The target is a Phage-Barnase-EndoU-ColicinE5/D-RelE like nuclease 3 domain-containing protein from Cyanophyceae, possibly just one domain of it: MTRSFFCSYLEVEVELTDEREQHIIVRHPGTLPDYEEQLAQTLADPDLIRSSDHDEKALLFSKWFSTIRTGRFLIVVVVSQSNLSRHWIVTIYTARKITGGIMVWKKI

The starting binder was an antibody Fv: VH: QVQLVQSGAEVKKPGASVKVSCKASGYEYELHRVNWMRQAPGQGLEWMGWIMAQNGFEKYADKFQGRVTFTLDTSISTAYMELSRLRSDDTAVYYCARREFRYGGMSYWGQGTLVTVSS VL: DVVMTQSPLSLPVTLGQPASISCRSSQSLSGYYSPYRYHWYLQKPGQSPQLLIYKASKRASGVPDRFSGSGSGTDFTLKISRVEAEDVGVYYCMQVGNGTRTFGQGTKLEIK

Predicted starting complex, target first:
Amino acid sequence: MTRSFFCSYLEVEVELTDEREQHIIVRHPGTLPDYEEQLAQTLADPDLIRSSDHDEKALLFSKWFSTIRTGRFLIVVVVSQSNLSRHWIVTIYTARKITGGIMVWKKI
Amino acid sequence: QVQLVQSGAEVKKPGASVKVSCKASGYEYELHRVNWMRQAPGQGLEWMGWIMAQNGFEKYADKFQGRVTFTLDTSISTAYMELSRLRSDDTAVYYCARREFRYGGMSYWGQGTLVTVSS
Amino acid sequence: DVVMTQSPLSLPVTLGQPASISCRSSQSLSGYYSPYRYHWYLQKPGQSPQLLIYKASKRASGVPDRFSGSGSGTDFTLKISRVEAEDVGVYYCMQVGNGTRTFGQGTKLEIK
Repeated sequence: MTRSFFCSYLEVEVELTDEREQHIIVRHPGTLPDYEEQLAQTLADPDLIRSSDHDEKALLFSKWFSTIRTGRFLIVVVVSQSNLSRHWIVTIYTARKITGGIMVWKKI
Repeated sequence: QVQLVQSGAEVKKPGASVKVSCKASGYEYELHRVNWMRQAPGQGLEWMGWIMAQNGFEKYADKFQGRVTFTLDTSISTAYMELSRLRSDDTAVYYCARREFRYGGMSYWGQGTLVTVSS
Repeated sequence: DVVMTQSPLSLPVTLGQPASISCRSSQSLSGYYSPYRYHWYLQKPGQSPQLLIYKASKRASGVPDRFSGSGSGTDFTLKISRVEAEDVGVYYCMQVGNGTRTFGQGTKLEIK
């Protein structure tokens, strides 16, 4: 069943499809369902946002969580259709450092 | 600090079109939507839609779909709202407004543009 | 379509007394951060609207601490602990939907 999450930056609902969720579970074990609340926080209240070097329709929403394995960023990758009519999560993962992409917005 | 300055008041006849400008001055033109609202005399605020300043993507409220067009001239930091086939009930003050993403609400508002539609 | 209902629509208040305005959404937009969709604006007589409270509970820059916001789900409240003459105007709540924005009808605060 497809779920959606409010993305404050885009002011839209972002989909998590069943197919994308299964991909994330396989590719990044231990992220879903465990970090679903952090996923929601990251889209609603990100610390920083980057655009992808590889796909200009992709935005990387990132937030630091001290509670994820002694401290990690959760990175949520969102792709948008032209005209901003559809938005969906491509993947999520954790990282100690932010690397790559072009900064779009940073909280501080 | 962002300031939004709108074009002056207009008087139009039914059936005409009006184009209101909204010029941004100040710093920091990041990815932003320019929202358009209107307020008929003695009435509440009504959202008309937005245009995204960087890529020109648009969304219109259903009520205005087909009659309103938003455009941009990024070289002069100016957004435009054009409303066609004007009716007397389009008499209103038209506002542009812009959010600062940190706050999420619309923190910058233009001064308003009175458009009067009279026969 | 989402409808934002404010109560009351007219609010006469004695100077120095508290005031409270409620805002209810006709349908919850699901998600973990529904308060982040809700903002309050004040339009003083003859002025453009100004952002007052954002994300349900946070004061915008320059807003006195006598203003506070709260709420969750579909029910949100703006409170003024002690009304001053400069607080006169029309208060609007607004919901951010899926690419849309919807204002409540407005609440006119007057000093009686």

Antibody residues carry H: or L: for the heavy or light chain and are numbered sequentially along each; unprefixed residues are the target's. All structures and binding changes here were computed by a model, and none was measured.

The site centred on the Ser8 to Leu10 loop and the following strand, which carries the acidic Glu11 and Glu13. At the start, H:Arg99 and L:Arg101 formed salt bridges with Glu11, while L:Arg37 paired with Glu13 and lay against Phe6. H:Phe101 sat among Tyr9, Pro46, Ile49 and Trp105, and the CDR-L1 tyrosines lined the helix bearing Glu37, Ala40, Gln41 and Ala44.

The first mutant had lysine in place of H:Arg33, leucine in place of H:Asn55 and aspartate in place of H:Gly56, and the predicted effect on binding was favorable. In CDR-H1, the lysine kept the hydrogen bond to the Leu10 backbone and added a salt bridge to Glu11. The two CDR-H2 positions, previously without steady contacts, now met Lys57, the leucine by packing and the aspartate by charge pairing. The leucine's backbone also bonded to Ser82. Any of these could have helped, and all three swaps went into the current lead.

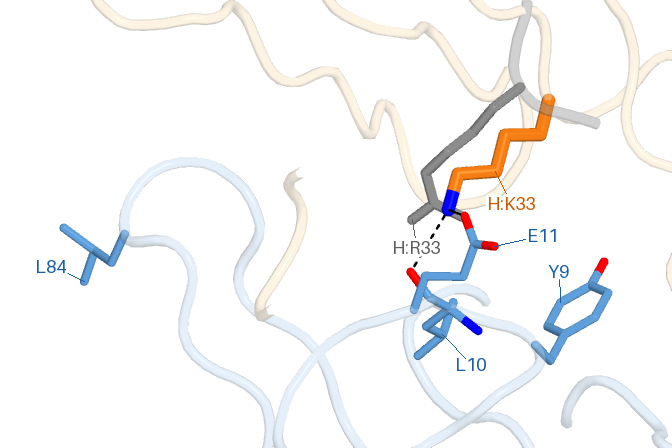
Lysine (orange) in place of H:Arg33 (gray), with target residues Tyr9, Leu10, Glu11 and Leu84 in blue. Here and below, any dashes link polar atoms that lie close in one sampled model; the text counts only contacts that most of the models share.

Next came leucine in place of L:Arg37 and isoleucine in place of L:Val96. Honestly, this mutant looked like a step backward in the prediction. Leucine still touched Phe6 but could not pair with Glu13, while the isoleucine in CDR-L3 kept Glu11 and lost Phe6. Leaving an acid without its partner was a likely cost.

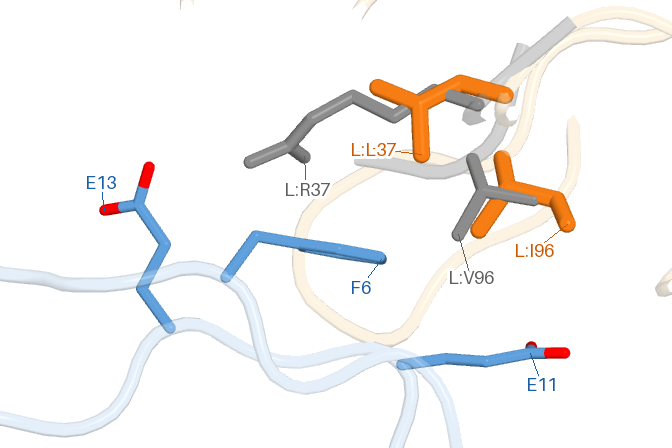
Isoleucine in place of L:Val96 and leucine in place of L:Arg37, near Phe6, Glu11 and Glu13.

With proline in place of H:Arg99, valine in place of H:Phe101 and asparagine in place of L:Arg37, modelled binding moved sharply downward from the current lead. The model could not place this antibody reliably, so there were no new contacts to read. The old side chains had held both glutamates and the Trp105 patch, and proline may also have distorted CDR-H3.

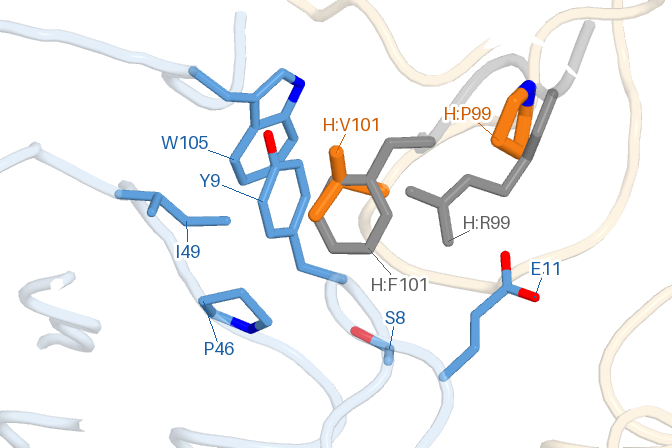
Valine in place of H:Phe101 and proline in place of H:Arg99, with Tyr9, Glu11 and Trp105.

Now, when it came to arginine in place of H:Lys33, threonine in place of L:Tyr33 and aspartate in place of L:Arg101, predicted binding got much worse. The restored arginine still reached Leu10 and Glu11, making it an unlikely culprit. Threonine only grazed Ala44, where tyrosine had rested on the helix, and aspartate put a negative charge beside Glu11, probably turning attraction into repulsion.

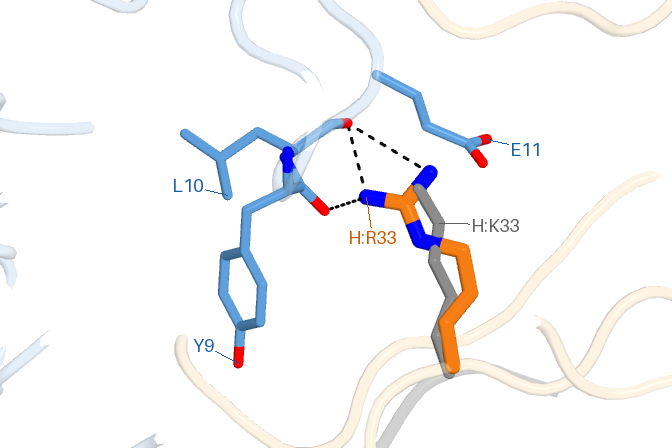
Arginine in place of H:Lys33, beside Tyr9, Leu10 and Glu11.

Due to methionine in place of H:Phe57, leucine in place of H:Phe101 and leucine in place of L:Gly97, the modelled interaction was undermined. Methionine kept Ser82 and His87 but lost Val12, and H:Leu101 fell short of Pro46 and Ile49. L:Leu97 added bulk while only brushing Glu11. Either thinner packing or the loss of a flexible glycine could have been responsible.

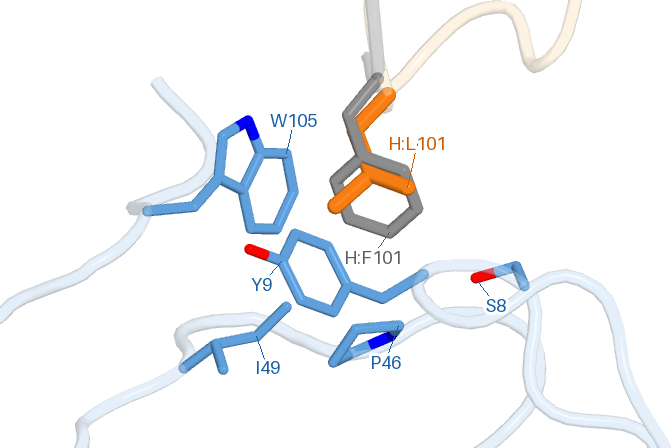
Leucine in place of H:Phe101, among Ser8, Tyr9, Pro46, Ile49 and Trp105.

For glutamate in place of H:Arg102, isoleucine in place of L:Arg37 and lysine in place of L:Gly99, the computed effect on binding was strongly unfavorable. Isoleucine retained Phe6 but gave up the Glu13 salt bridge. The lysine preserved the backbone bond to Glu11 and added Val12, and the glutamate stayed at the fringe near Trp105. The lost bridge probably hurt, although the contacts did not fully explain so large a drop.

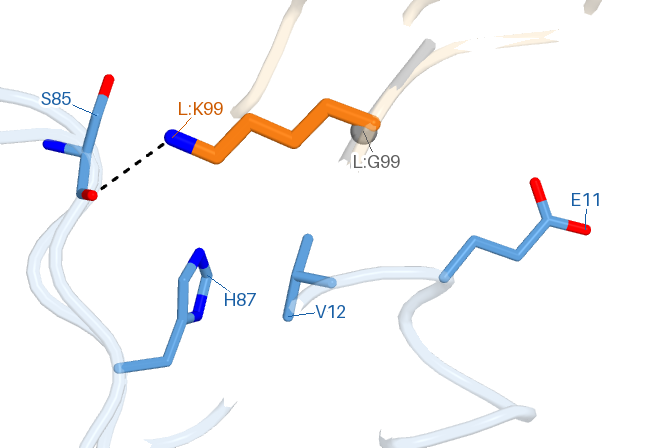
Lysine in place of L:Gly99, with Glu11, Val12, Ser85 and His87.

The mutant with histidine in place of both H:Arg99 and L:Tyr33, plus glutamate in place of L:Arg101, honestly looked like a big step backward in the model. L:His33 still lay along the helix. H:His99 hydrogen bonded to Glu11 but lost the salt bridge and the bonds to the Ser8 and Tyr9 backbone. With L:Glu101 also setting like charge against Glu11, poor charge matching was again the likely problem.

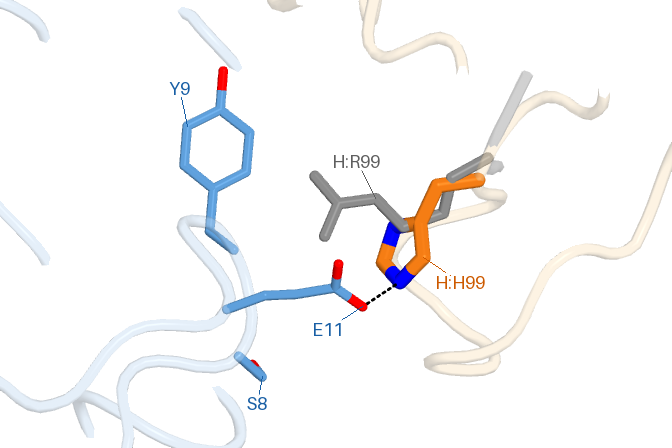
Histidine in place of H:Arg99, beside Ser8, Tyr9 and Glu11.

After asparagine went in place of H:Leu31 and leucine in place of H:Gln54, binding moved upward, per the model. H:Leu31 had lacked a steady partner, whereas asparagine touched Val104, bonded to its backbone, and used its own backbone to bond to Tyr9. H:Leu54 traded a hydrogen bond to Tyr9 for packing against Tyr9, Leu59 and Val104, a greasy surface that plausibly suited it better. Both swaps joined the current lead.

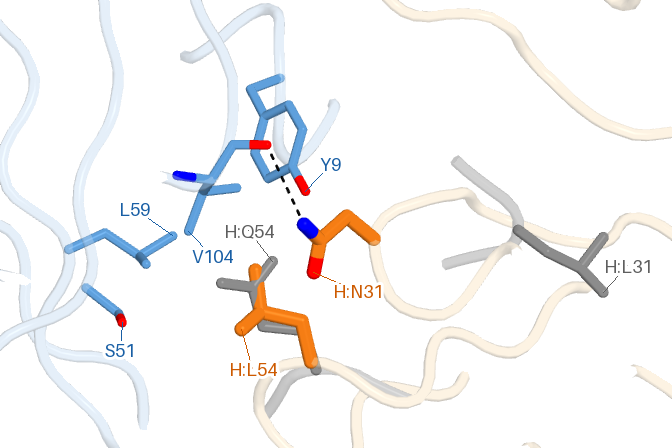
Leucine in place of H:Gln54 and asparagine in place of H:Leu31, with Tyr9, Ser51, Leu59 and Val104.

When it came to lysine in place of L:Tyr32 and glutamine in place of L:Arg37, predicted binding got worse. Neither new residue held a steady contact, so their links to Ala40, Phe6 and Glu13 disappeared. L:Tyr33 also came off the helix, suggesting that CDR-L1 had loosened as a whole.

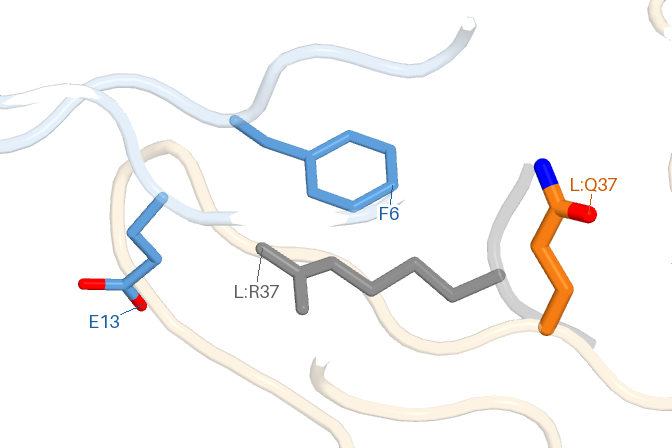
Glutamine in place of L:Arg37, with Phe6 and Glu13.

Owing to tyrosine in place of H:Arg99, lysine in place of L:Arg37 and phenylalanine in place of L:Asn98, the computed interaction was badly undermined. Lysine maintained both the Phe6 contact and the Glu13 bridge, which pointed suspicion at the other swaps. Tyrosine lost the Glu11 bridge and the Tyr9 backbone bond, and phenylalanine could not reproduce asparagine's hydrogen bond to the Glu13 backbone.

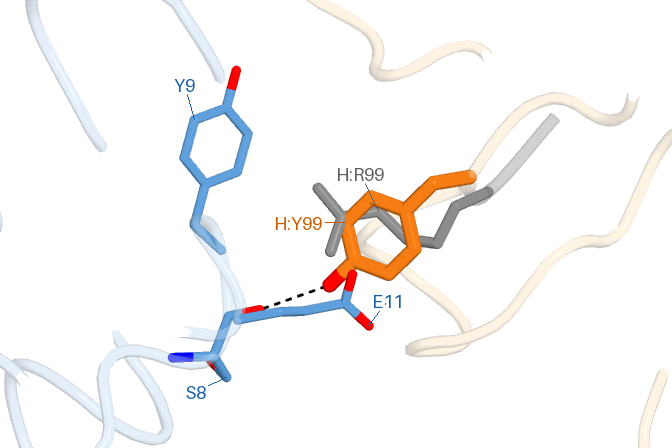
Tyrosine in place of H:Arg99, near Ser8, Tyr9 and Glu11.

Serine in place of H:Asn31 with lysine in place of H:Arg99 had an unfavorable predicted effect on binding. Lysine reproduced arginine's contacts, while the shorter serine kept the backbone bond to Tyr9 but no longer reached Val104. That was the more visible loss, though a cost from the lysine could not be excluded.

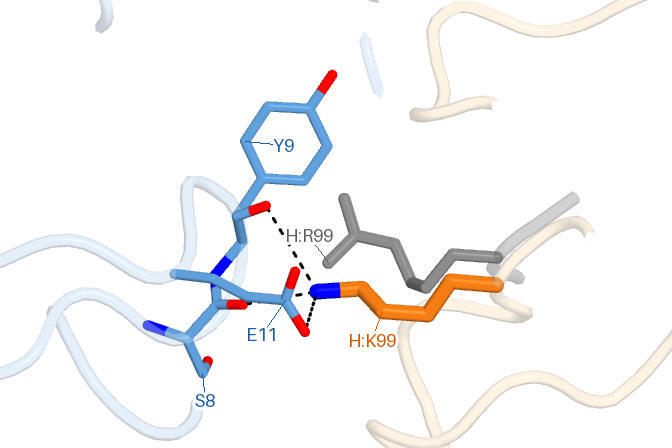
Lysine in place of H:Arg99, alongside Ser8, Tyr9 and Glu11.

Another mutant put lysine in place of each of H:Glu30, L:Tyr32 and L:Arg101. Honestly, it looked like an improvement in predicted binding. L:Lys32 exchanged packing on Ala40 for a salt bridge with Glu37. It had found no partner when combined with L:Gln37, so it may need L:Arg37 to hold the loop in position. L:Lys101 kept the Glu11 bridge, and H:Lys30 made no steady contact but may have helped through overall charge. All three entered the current lead.

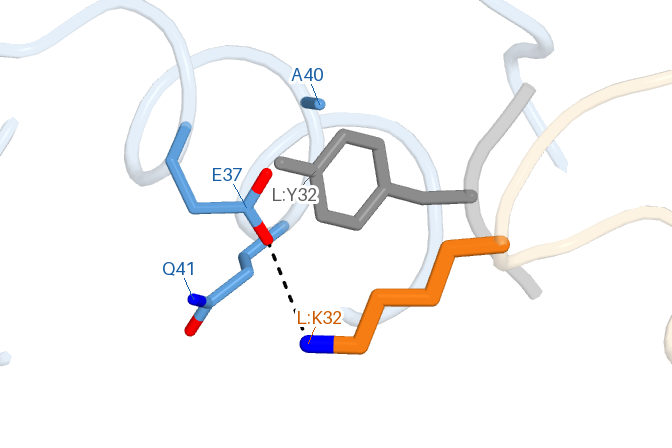
Lysine in place of L:Tyr32, with Glu37, Ala40 and Gln41.

With methionine in place of H:Phe57 and leucine in place of H:Phe101, modelled binding moved neither clearly up nor down, and the current lead stayed. Methionine lost Leu10 but held Ser82 and His87; leucine lost Ser8 and Pro46 but held Tyr9 and Trp105. This cast suspicion on L:Leu97 in the earlier mutant sharing these swaps, although the background had changed since then.

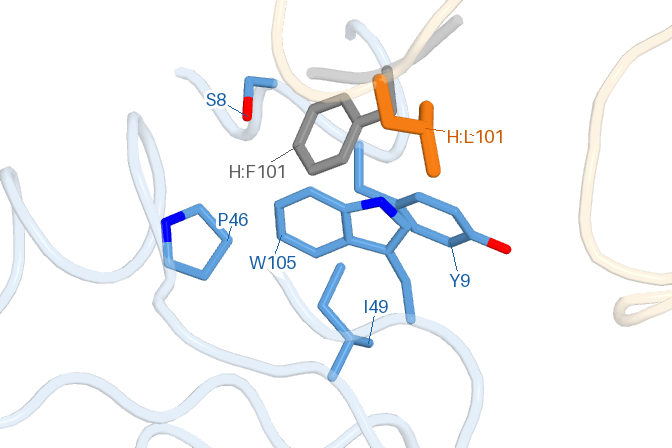
Leucine in place of H:Phe101, shown with Tyr9, Pro46 and Trp105.

As for leucine in place of H:Phe101, aspartate in place of L:Asn98 and serine in place of L:Gly99, predicted binding stayed about where it was, and the swaps were not kept. Leucine again held Tyr9 and Trp105. Both CDR-L3 replacements preserved the hydrogen bonds to the Glu11 and Glu13 backbone, which probably explained the tolerance.

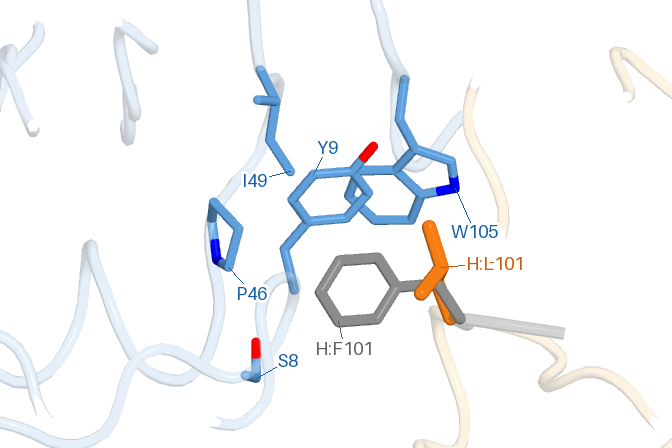
Leucine in place of H:Phe101, with Ser8, Tyr9, Pro46, Ile49 and Trp105 around it.

Due to methionine in place of H:Asn31, valine in place of L:Arg37 and lysine in place of L:Gly99, the predicted interaction was weakened. Methionine let go of Tyr9 and Val104, and valine lost Glu13 and only skimmed Phe6. The lysine's new contacts with Val12 and Ser85 apparently could not compensate.

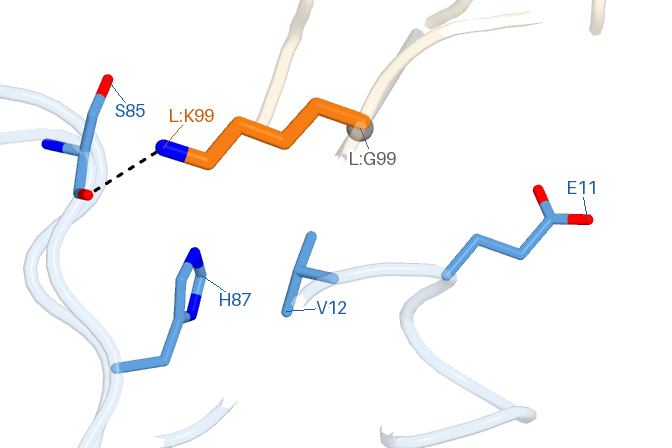
Lysine in place of L:Gly99, near Glu11, Val12, Ser85 and His87.

The best design overall carried H:Lys30, H:Asn31, H:Lys33, H:Leu54, H:Leu55, H:Asp56, L:Lys32 and L:Lys101. It had a confidently modelled interface and was predicted to bind far better than the start: VH: QVQLVQSGAEVKKPGASVKVSCKASGYEYKNHKVNWMRQAPGQGLEWMGWIMALLDFEKYADKFQGRVTFTLDTSISTAYMELSRLRSDDTAVYYCARREFRYGGMSYWGQGTLVTVSS VL: DVVMTQSPLSLPVTLGQPASISCRSSQSLSGKYSPYRYHWYLQKPGQSPQLLIYKASKRASGVPDRFSGSGSGTDFTLKISRVEAEDVGVYYCMQVGNGTKTFGQGTKLEIK

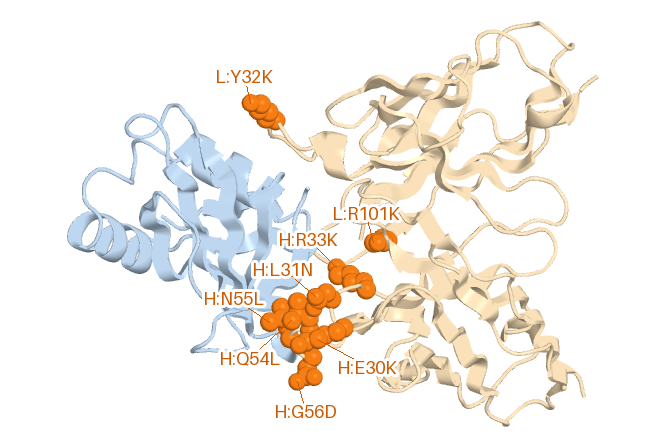
The final complex, with the target pale blue, the binder pale orange and side chains that differ from the start as orange spheres.

Above all, the predictions favored positive charge facing the target's acids: H:Lys33, H:Arg99 and lysine or arginine at L:101 around Glu11, L:Arg37 at Glu13, and L:Lys32 at Glu37. They also favored small polar side chains that bond to exposed target backbone, namely asparagine at H:31 and asparagine or aspartate at L:98. Nonpolar packing completed the interface, with H:Leu54 and H:Leu55 near Leu59, L:Val96 on Phe6 and L:Tyr33 on the helix. H:Phe57 and H:Phe101 tolerated methionine and leucine, respectively, in the final background.

Since the swaps came in groups, individual blame remained an inference. Still, the predictions argued against putting an acid at L:101, replacing H:Arg99, neutralizing L:Arg37 or giving up the reach from H:31 to Val104.